# Designing a minibinder for a Priestia XRE family transcriptional regulator

The target is an XRE family transcriptional regulator from Priestia, possibly a single domain of it.

Target sequence: MLWQEKAKTKLGKFLHKYDIPQSELHKWTNKYVSQTMISRMCVEKEYTPTTDKVNAILKALRKYVDNDVTYEDFWM

Starting binder sequence: SLEEKTRQKRKLLDRMITIVEDVDDDSLAVQLKILMHKMAEAGVSKEGIEEFAKKVSKMSPKEVKEELAKMAEELEPVVEELEKIVEEQNQ

The predicted pose of the binder on its target:
């Protein structure tokens, strides 16, 4: 429904590219960032996550997907 | 460029190692999909990726990790040599 054609956030597009379920990303943050919050990060362009949540997402993506991702890839 | 291709091969190697060391069995399928994307980015042919996918589809999680460890051992010296070549070209 909202994934492909709605052009949500850069994070949403990244997860779609690699076929990463939100539940896996939640798990990769040791459940620190809830699935609800990840969903908001993927669909709400105006949502501004707190620094600790951003850092948890970046750490997870660097470990499990691509070590070269940066804050600017998703939140600029 | 050689530098970009070398970087993509390093990323592929890093993904193999992470899967072997840090990925549990119930996340393995997601990680193999990510790995196949990294294989494509590193220049592995579509046929090579399909062959890999077919081979691992017949394996247990333990067997998959053993195969990835073997592949990583084979790839590591290649990446290291390419990185040396790139470093020399940048001097």

All structures and outcomes here come from computer prediction, not measurement, and real binding may differ.

## Helix 2 and its neighbours

Step 1. If we introduce E41I, should we expect the binder to improve?

Prediction: No, expect no meaningful change. Glu41, on binder helix 2, forms a salt bridge with target Lys17 and a hydrogen bond with target Tyr18. Isoleucine can make neither and only grazes that tyrosine. New contacts, including a salt bridge from binder Lys33 to target Asp19, may compensate. The starting sequence remains the working design.

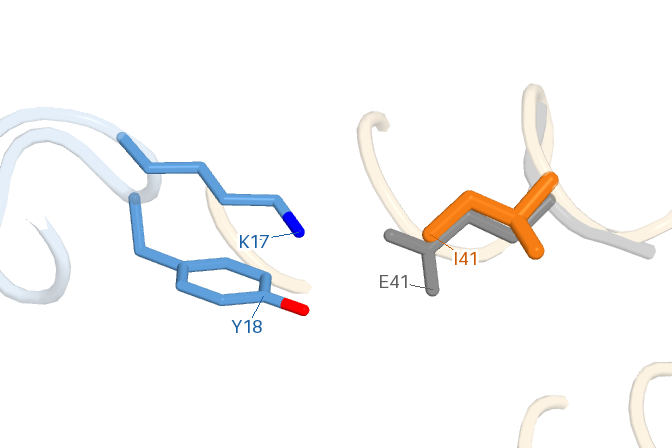
E41I beside target Lys17 and Tyr18, with the old side chain gray, the new one orange and target residues blue. Throughout, dashed lines are the polar contacts of just the one model drawn; the discussion ignores those that don't recur across predictions.

Step 2. Would you expect D24Y+V30W+H37Y to destabilise the complex?

Prediction: Yes, severely, so the set is dropped. In the working design, loop residue Asp24 pairs with target Lys27, Val30 rests against target Pro21, Glu24 and Trp28, and His37 meets target Lys17 and Tyr18. The variant cannot be placed reliably. Larger aromatic rings may crowd this face, but no single mutation can be blamed.

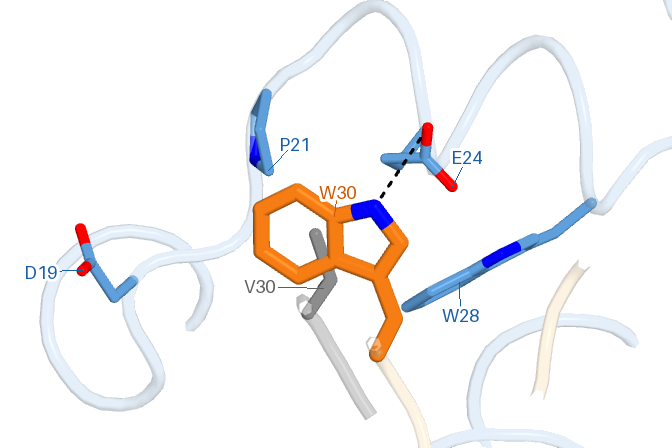
V30W with target Asp19, Pro21, Glu24 and Trp28.

Step 3. Is V30I worth pursuing for binding?

Prediction: No, it is expected to bind worse. Isoleucine keeps valine's contacts with target Pro21 and Glu24 but loses Trp28. Giving up that hydrophobic contact may be the cost, and Val30 stays.

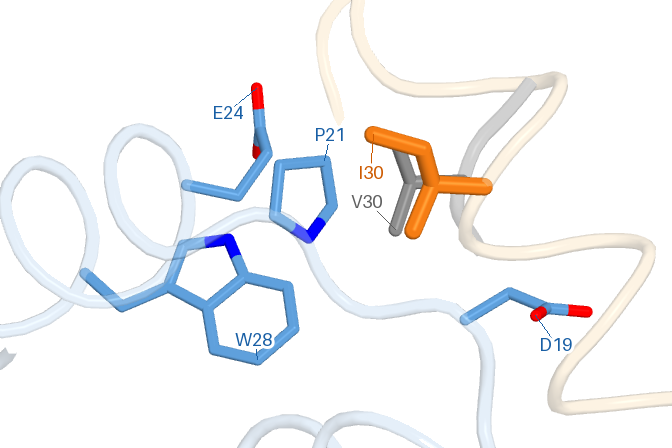
V30I with target Asp19, Pro21, Glu24 and Trp28.

Step 4. Does T18Y+D22Y+K33R strengthen or weaken the modelled complex?

Prediction: It weakens it greatly. On binder helix 1, Thr18 brushes target Lys63 and Tyr64, and Asp22 leans on Lys63; on helix 2, Lys33 just reaches target Asp19. The variant has no dependable binding arrangement and is discarded. The tyrosines may be too bulky, though their effects are not isolated.

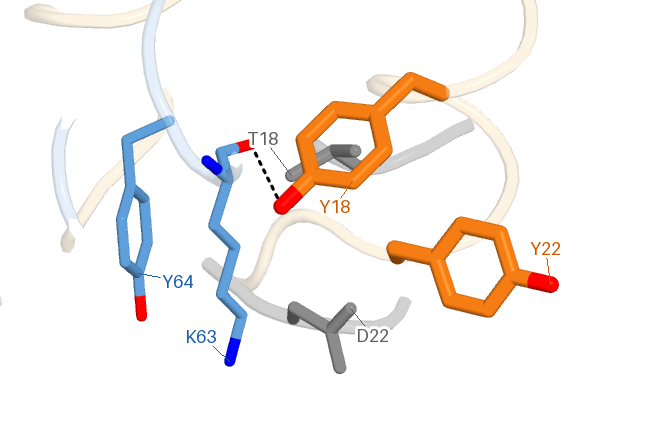
T18Y and D22Y with target Lys63 and Tyr64.

Step 5. Should T18S+D26G+E41R bind less or more avidly than the working design?

Prediction: Far less avidly, so it is set aside. Binder Thr18 makes only light contact, as does Asp26 near target Glu24 and Lys27. Glycine could loosen helix 2, and Arg41 puts a positive charge where glutamate paired with target Lys17. Both explanations are guesses, since the model cannot position this variant with confidence.

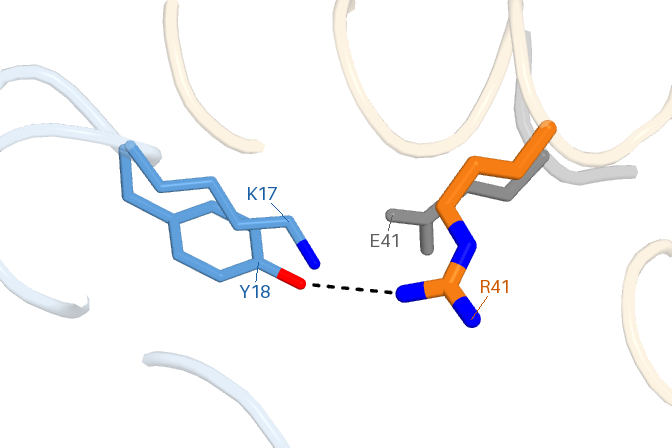
E41R with target Lys17 and Tyr18.

## Helix 1 and the target's Lys63 to Asp68 stretch

Step 6. Relative to the working design, is K11Y a tighter or a looser binder in the model?

Prediction: Looser. Binder Lys11 forms salt bridges with Asp66 and Asp68 in a target loop. Tyrosine lies against Asn67 and hydrogen-bonds to Asp68, but offers no charge to this acidic patch, which probably explains the decline. Binder His37 and Glu41 also lose their polar contacts. Lys11 stays.

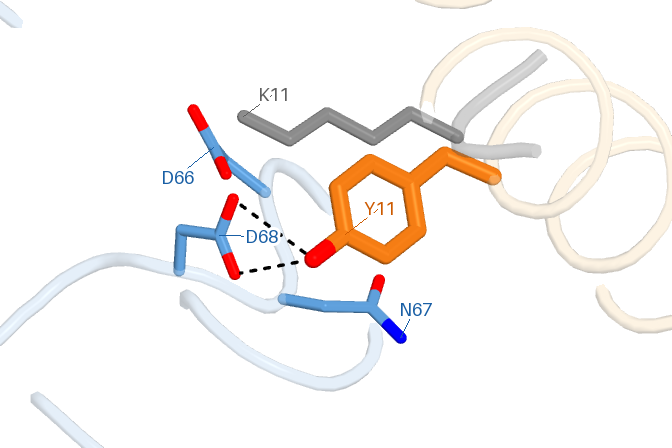
K11Y with target Asp66, Asn67 and Asp68.

Step 7. With R15M, should we expect the binder to improve?

Prediction: Yes, improvement is expected, and R15M enters the working design. Arg15 hydrogen-bonds to the backbone of target Lys63 and lies against Tyr64 and Val65. Methionine keeps only the Val65 contact, but an uncharged, flexible chain may suit that greasy spot better. Helix 2 also resettles: Gln31 leans on target Tyr64, Lys38 bonds to the Val65 backbone, and Ile34 reaches target Trp28 as Val30 leaves it.

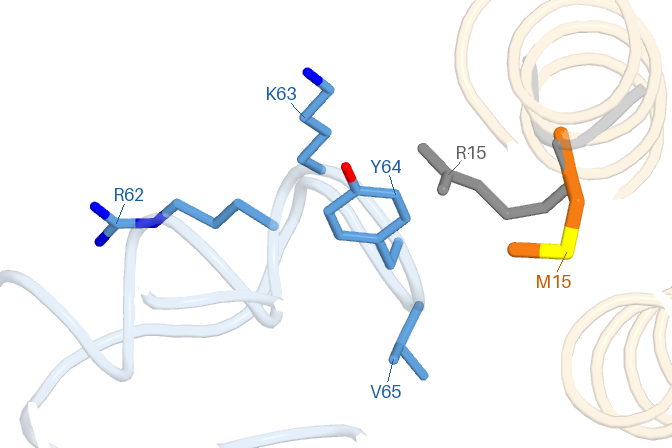
R15M with target Arg62, Lys63, Tyr64 and Val65.

## Along the binding face of both helices

Step 8. With Met15 in place, would you expect V30I to destabilise the complex?

Prediction: No, stability likely stays the same. Valine and isoleucine now both touch target Pro21 and Glu24. Unlike in step 3, there is no Trp28 contact for this position to lose, which may be why the same mutation is now harmless. Val30 is retained.

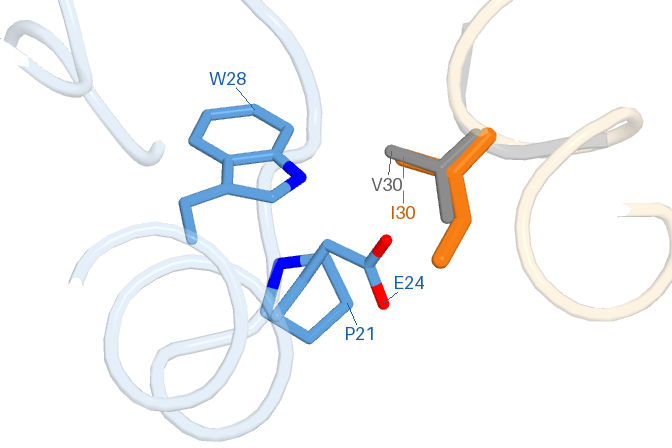
V30I with target Pro21, Glu24 and Trp28.

Step 9. Is T18V+K38H+V64I worth pursuing for binding?

Prediction: Yes, it is expected to bind better, and all three are carried forward. Binder Val18 settles against target Tyr64, which threonine only brushed, and Met15 joins it. His38 keeps lysine's hydrogen bond to the target Val65 backbone but gives up the Asp66 salt bridge. Binder position 64, on helix 4, stays out of contact.

Elsewhere, binder Arg7 pairs with target Asp68 and Lys33 with target Asp19, while Glu41 loses its partners. Better hydrophobic cover of Tyr64 is a plausible gain, but the credit belongs to the set.

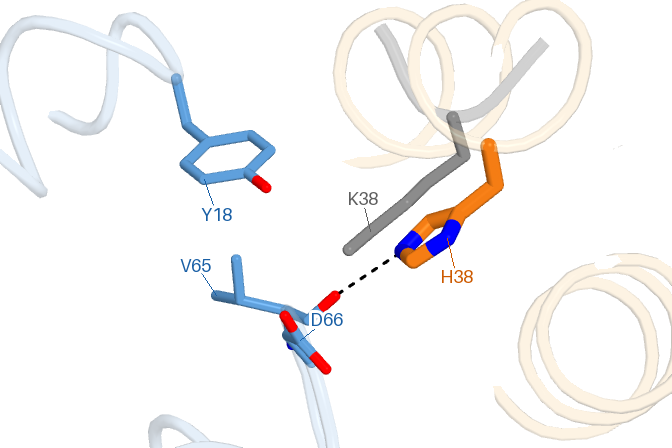
K38H with target Tyr18, Val65 and Asp66.

Step 10. Does S27R strengthen or weaken the modelled complex?

Prediction: It weakens it greatly. Binder Ser27, on helix 2, hydrogen-bonds to both Glu24 and Lys27 of the target. Arginine gains a salt bridge with the glutamate but presses its positive charge against the lysine. Binder Arg7, Val18 and Asp22 also lose contacts. A small neutral hydroxyl seems better suited to these opposite charges, and Ser27 stays.

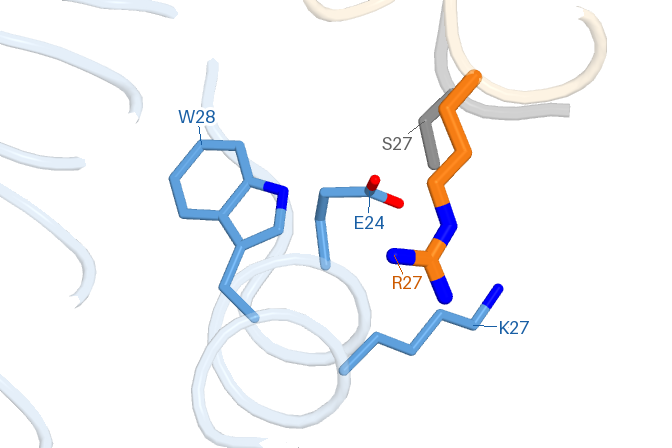
S27R with target Glu24, Lys27 and Trp28.

## The rim of the interface

Step 11. Should K11R+V23G+H37R bind less or more avidly than the working design?

Prediction: Much less avidly, and the set is dropped. Arg11 preserves the charge facing target Asp66 and Asp68. However, glycine removes the loop side chain that touches target Tyr64, and Arg37 replaces a ring resting on target Tyr18. No trustworthy complex emerges, so this does not show that Arg11 alone would hurt.

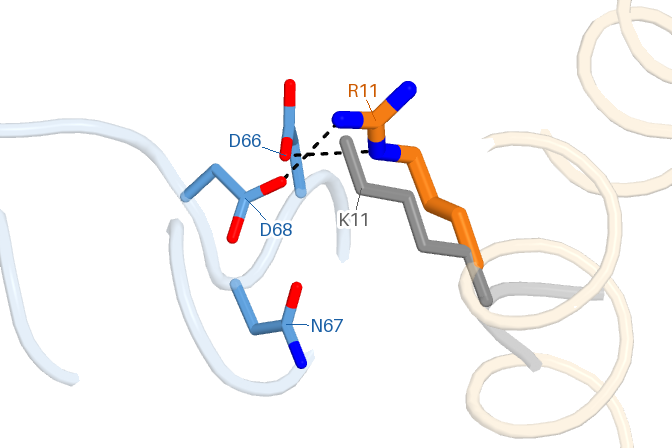
K11R with target Asp66, Asn67 and Asp68.

Step 12. Is D14N+E41A+E76K a tighter or a looser binder in the model?

Prediction: Tighter, and it becomes the working design. Binder Asp14 only skims target Asn67, Glu41 has already lost its partners, and Glu76 on helix 4 has none. No replacement makes a lasting contact, so contacts do not explain the gain. Less negative charge near the target's acidic loop might help, as might alanine's preference for helices.

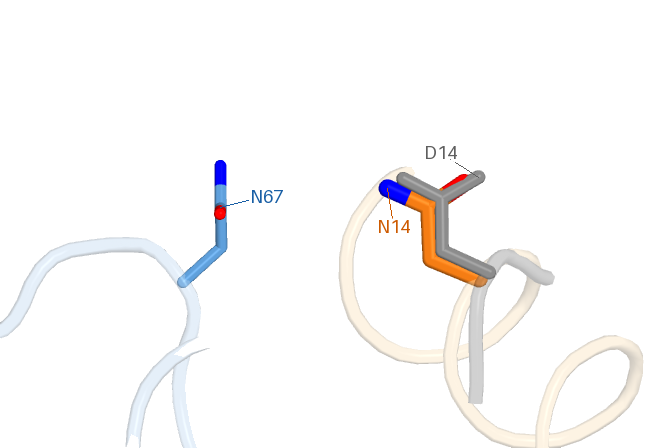
D14N with target Asn67.

## Around the target's Tyr64

Step 13. If we introduce V18H, should we expect the binder to improve?

Prediction: No, expect a decline. Histidine touches target Lys63 as well as valine's partner, Tyr64. But binder Met15 and Val23 lose Tyr64, and Asp22 loses its salt bridge to Lys63. The larger, more polar ring appears to unsettle its neighbours, so Val18 stays.

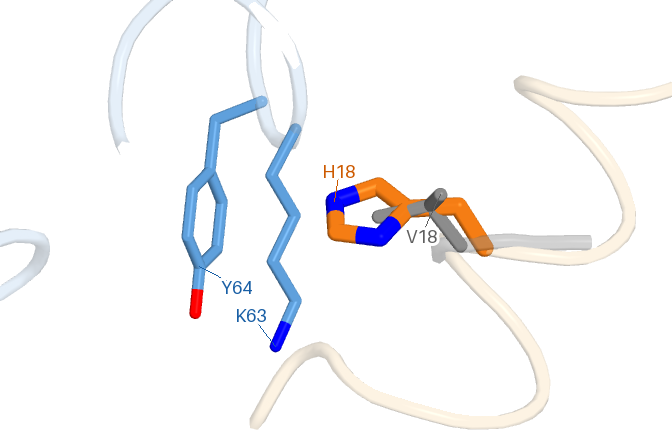
V18H with target Lys63 and Tyr64.

Step 14. Would you expect V18Y+S27N+K33R to destabilise the complex?

Prediction: Yes, severely, and the set is discarded. It alters binder Val18 against target Tyr64, Ser27 between target Glu24 and Lys27, and Lys33 paired with target Asp19. The model finds no convincing fit. Crowding at position 18 would agree with step 13, but Tyr18 and Arg33 also appear together in step 4, so their effects cannot be separated.

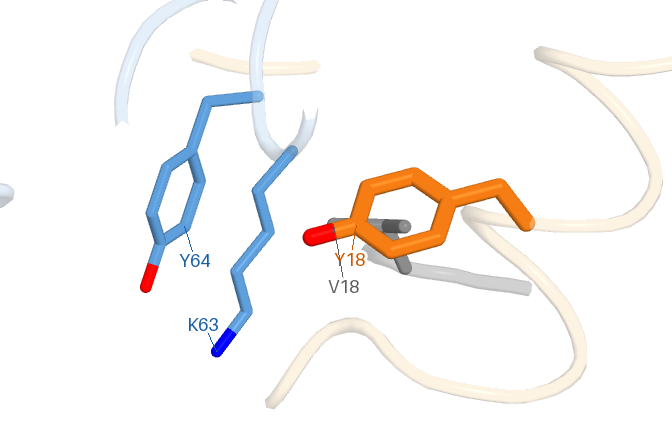
V18Y with target Lys63 and Tyr64.

Step 15. Is Q31V+E74K+K84E worth pursuing for binding?

Prediction: No, it is expected to bind worse and is not kept. Binder Gln31 lies against target Tyr64 and hydrogen-bonds to its backbone. Valine, shorter and nonpolar, loses the bond and only grazes Tyr64 and Trp28, while binder Ile34 cedes Trp28 to Val30. Q31V is the likeliest cause, although the helix 4 charge swaps, both out of contact, could contribute.

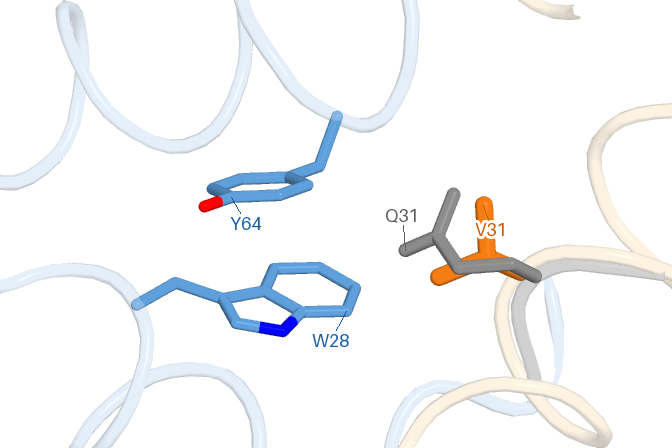
Q31V with target Trp28 and Tyr64.

## The acidic loop and the hydrophobic patch

Step 16. In the present working design, does K11Y strengthen or weaken the modelled complex?

Prediction: It weakens it greatly, so Lys11 stays. Tyrosine again trades the salt bridges with target Asp66 and Asp68 for contact with Asn67 and a hydrogen bond to Asp68. Binder Ile34 also loses target Trp28. The drop exceeds that of step 6, perhaps because binder position 38 no longer pairs with Asp66.

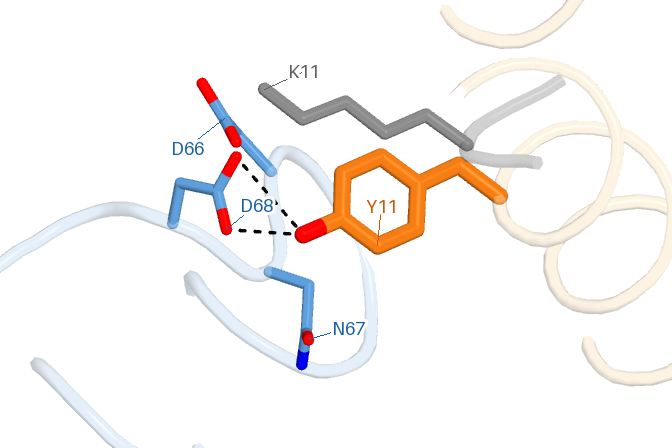
K11Y with target Asp66, Asn67 and Asp68.

Step 17. Should K11L+D22G+I34S bind less or more avidly than the working design?

Prediction: Far less avidly, and it is rejected. Leucine removes the charge facing the acidic loop, and glycine removes the partner of target Lys63. Small, polar serine replaces Ile34, which nestles among target Tyr18, Ile20, Trp28 and Val65. Any of these losses could matter, and the variant's placement is too uncertain to say which.

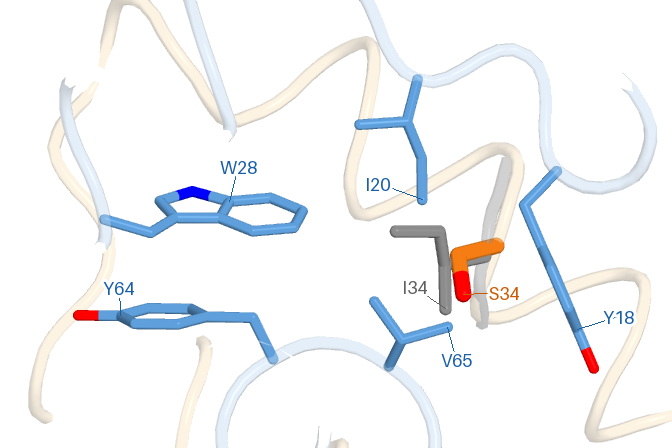
I34S, with the variant laid onto the earlier design's pose, beside target Tyr18, Ile20, Trp28, Tyr64 and Val65.

Step 18. Is V18Q+D24N+I34F a tighter or a looser binder in the model?

Prediction: Much looser, so the working design stands. Glutamine brings a polar group to target Tyr64, asparagine removes the charge paired with target Lys27, and phenylalanine may overfill the space Ile34 occupies. With no reliable structure for the variant, these remain inferences.

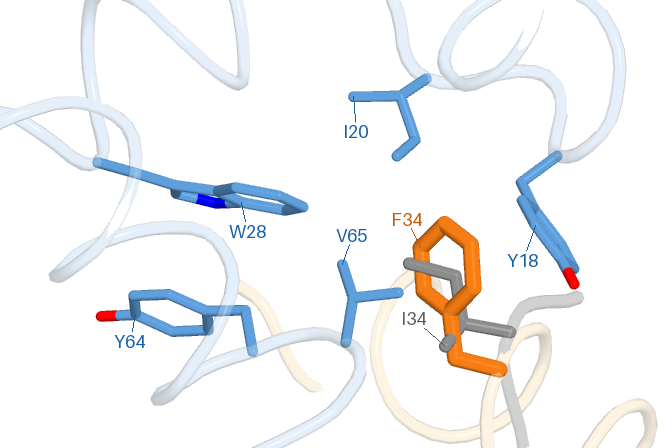
I34F with target Tyr18, Ile20, Trp28, Tyr64 and Val65.

## What this target wants from a binder

The best design comes from step 12 and carries D14N+R15M+T18V+K38H+E41A+V64I+E76K. It is predicted to bind far better than the start, through a confidently modelled interface.

Final binder sequence: SLEEKTRQKRKLLNMMIVIVEDVDDDSLAVQLKILMHHMAAAGVSKEGIEEFAKKVSKMSPKEIKEELAKMAEELKPVVEELEKIVEEQNQ

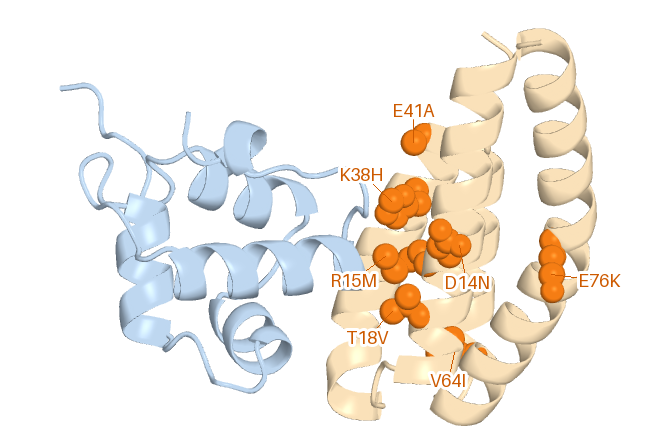
The final complex, with the target pale blue, the binder pale orange and side chains that differ from the start as orange spheres.

The predictions favor a centre of moderately sized hydrophobic side chains. Binder Met15, Val18 and Val23 gather around target Tyr64, Ile34 sits among target Tyr18, Ile20, Trp28 and Val65, and Val30 covers target Pro21. Binder His37 rests on target Tyr18, while Gln31 and His38 supply hydrogen bonds to the target backbone at Tyr64 and Val65.

Around that centre, they favor matched charges. Binder Lys11 and Arg7 face the acidic loop carrying Asp66 and Asp68, Asp22 and Asp24 meet target Lys63 and Lys27, and Lys33 meets target Asp19. Position 27 suits a small, neutral hydrogen-bonding residue, and position 41 can do without its salt bridge.

The clearest things to avoid, each tested alone, are tyrosine in place of Lys11, arginine at 27 and histidine at 18. The predictions also discourage shortening Gln31, changing the size of Ile34, and adding glycines or large aromatic rings to the binding face, though that evidence comes only from combined mutations.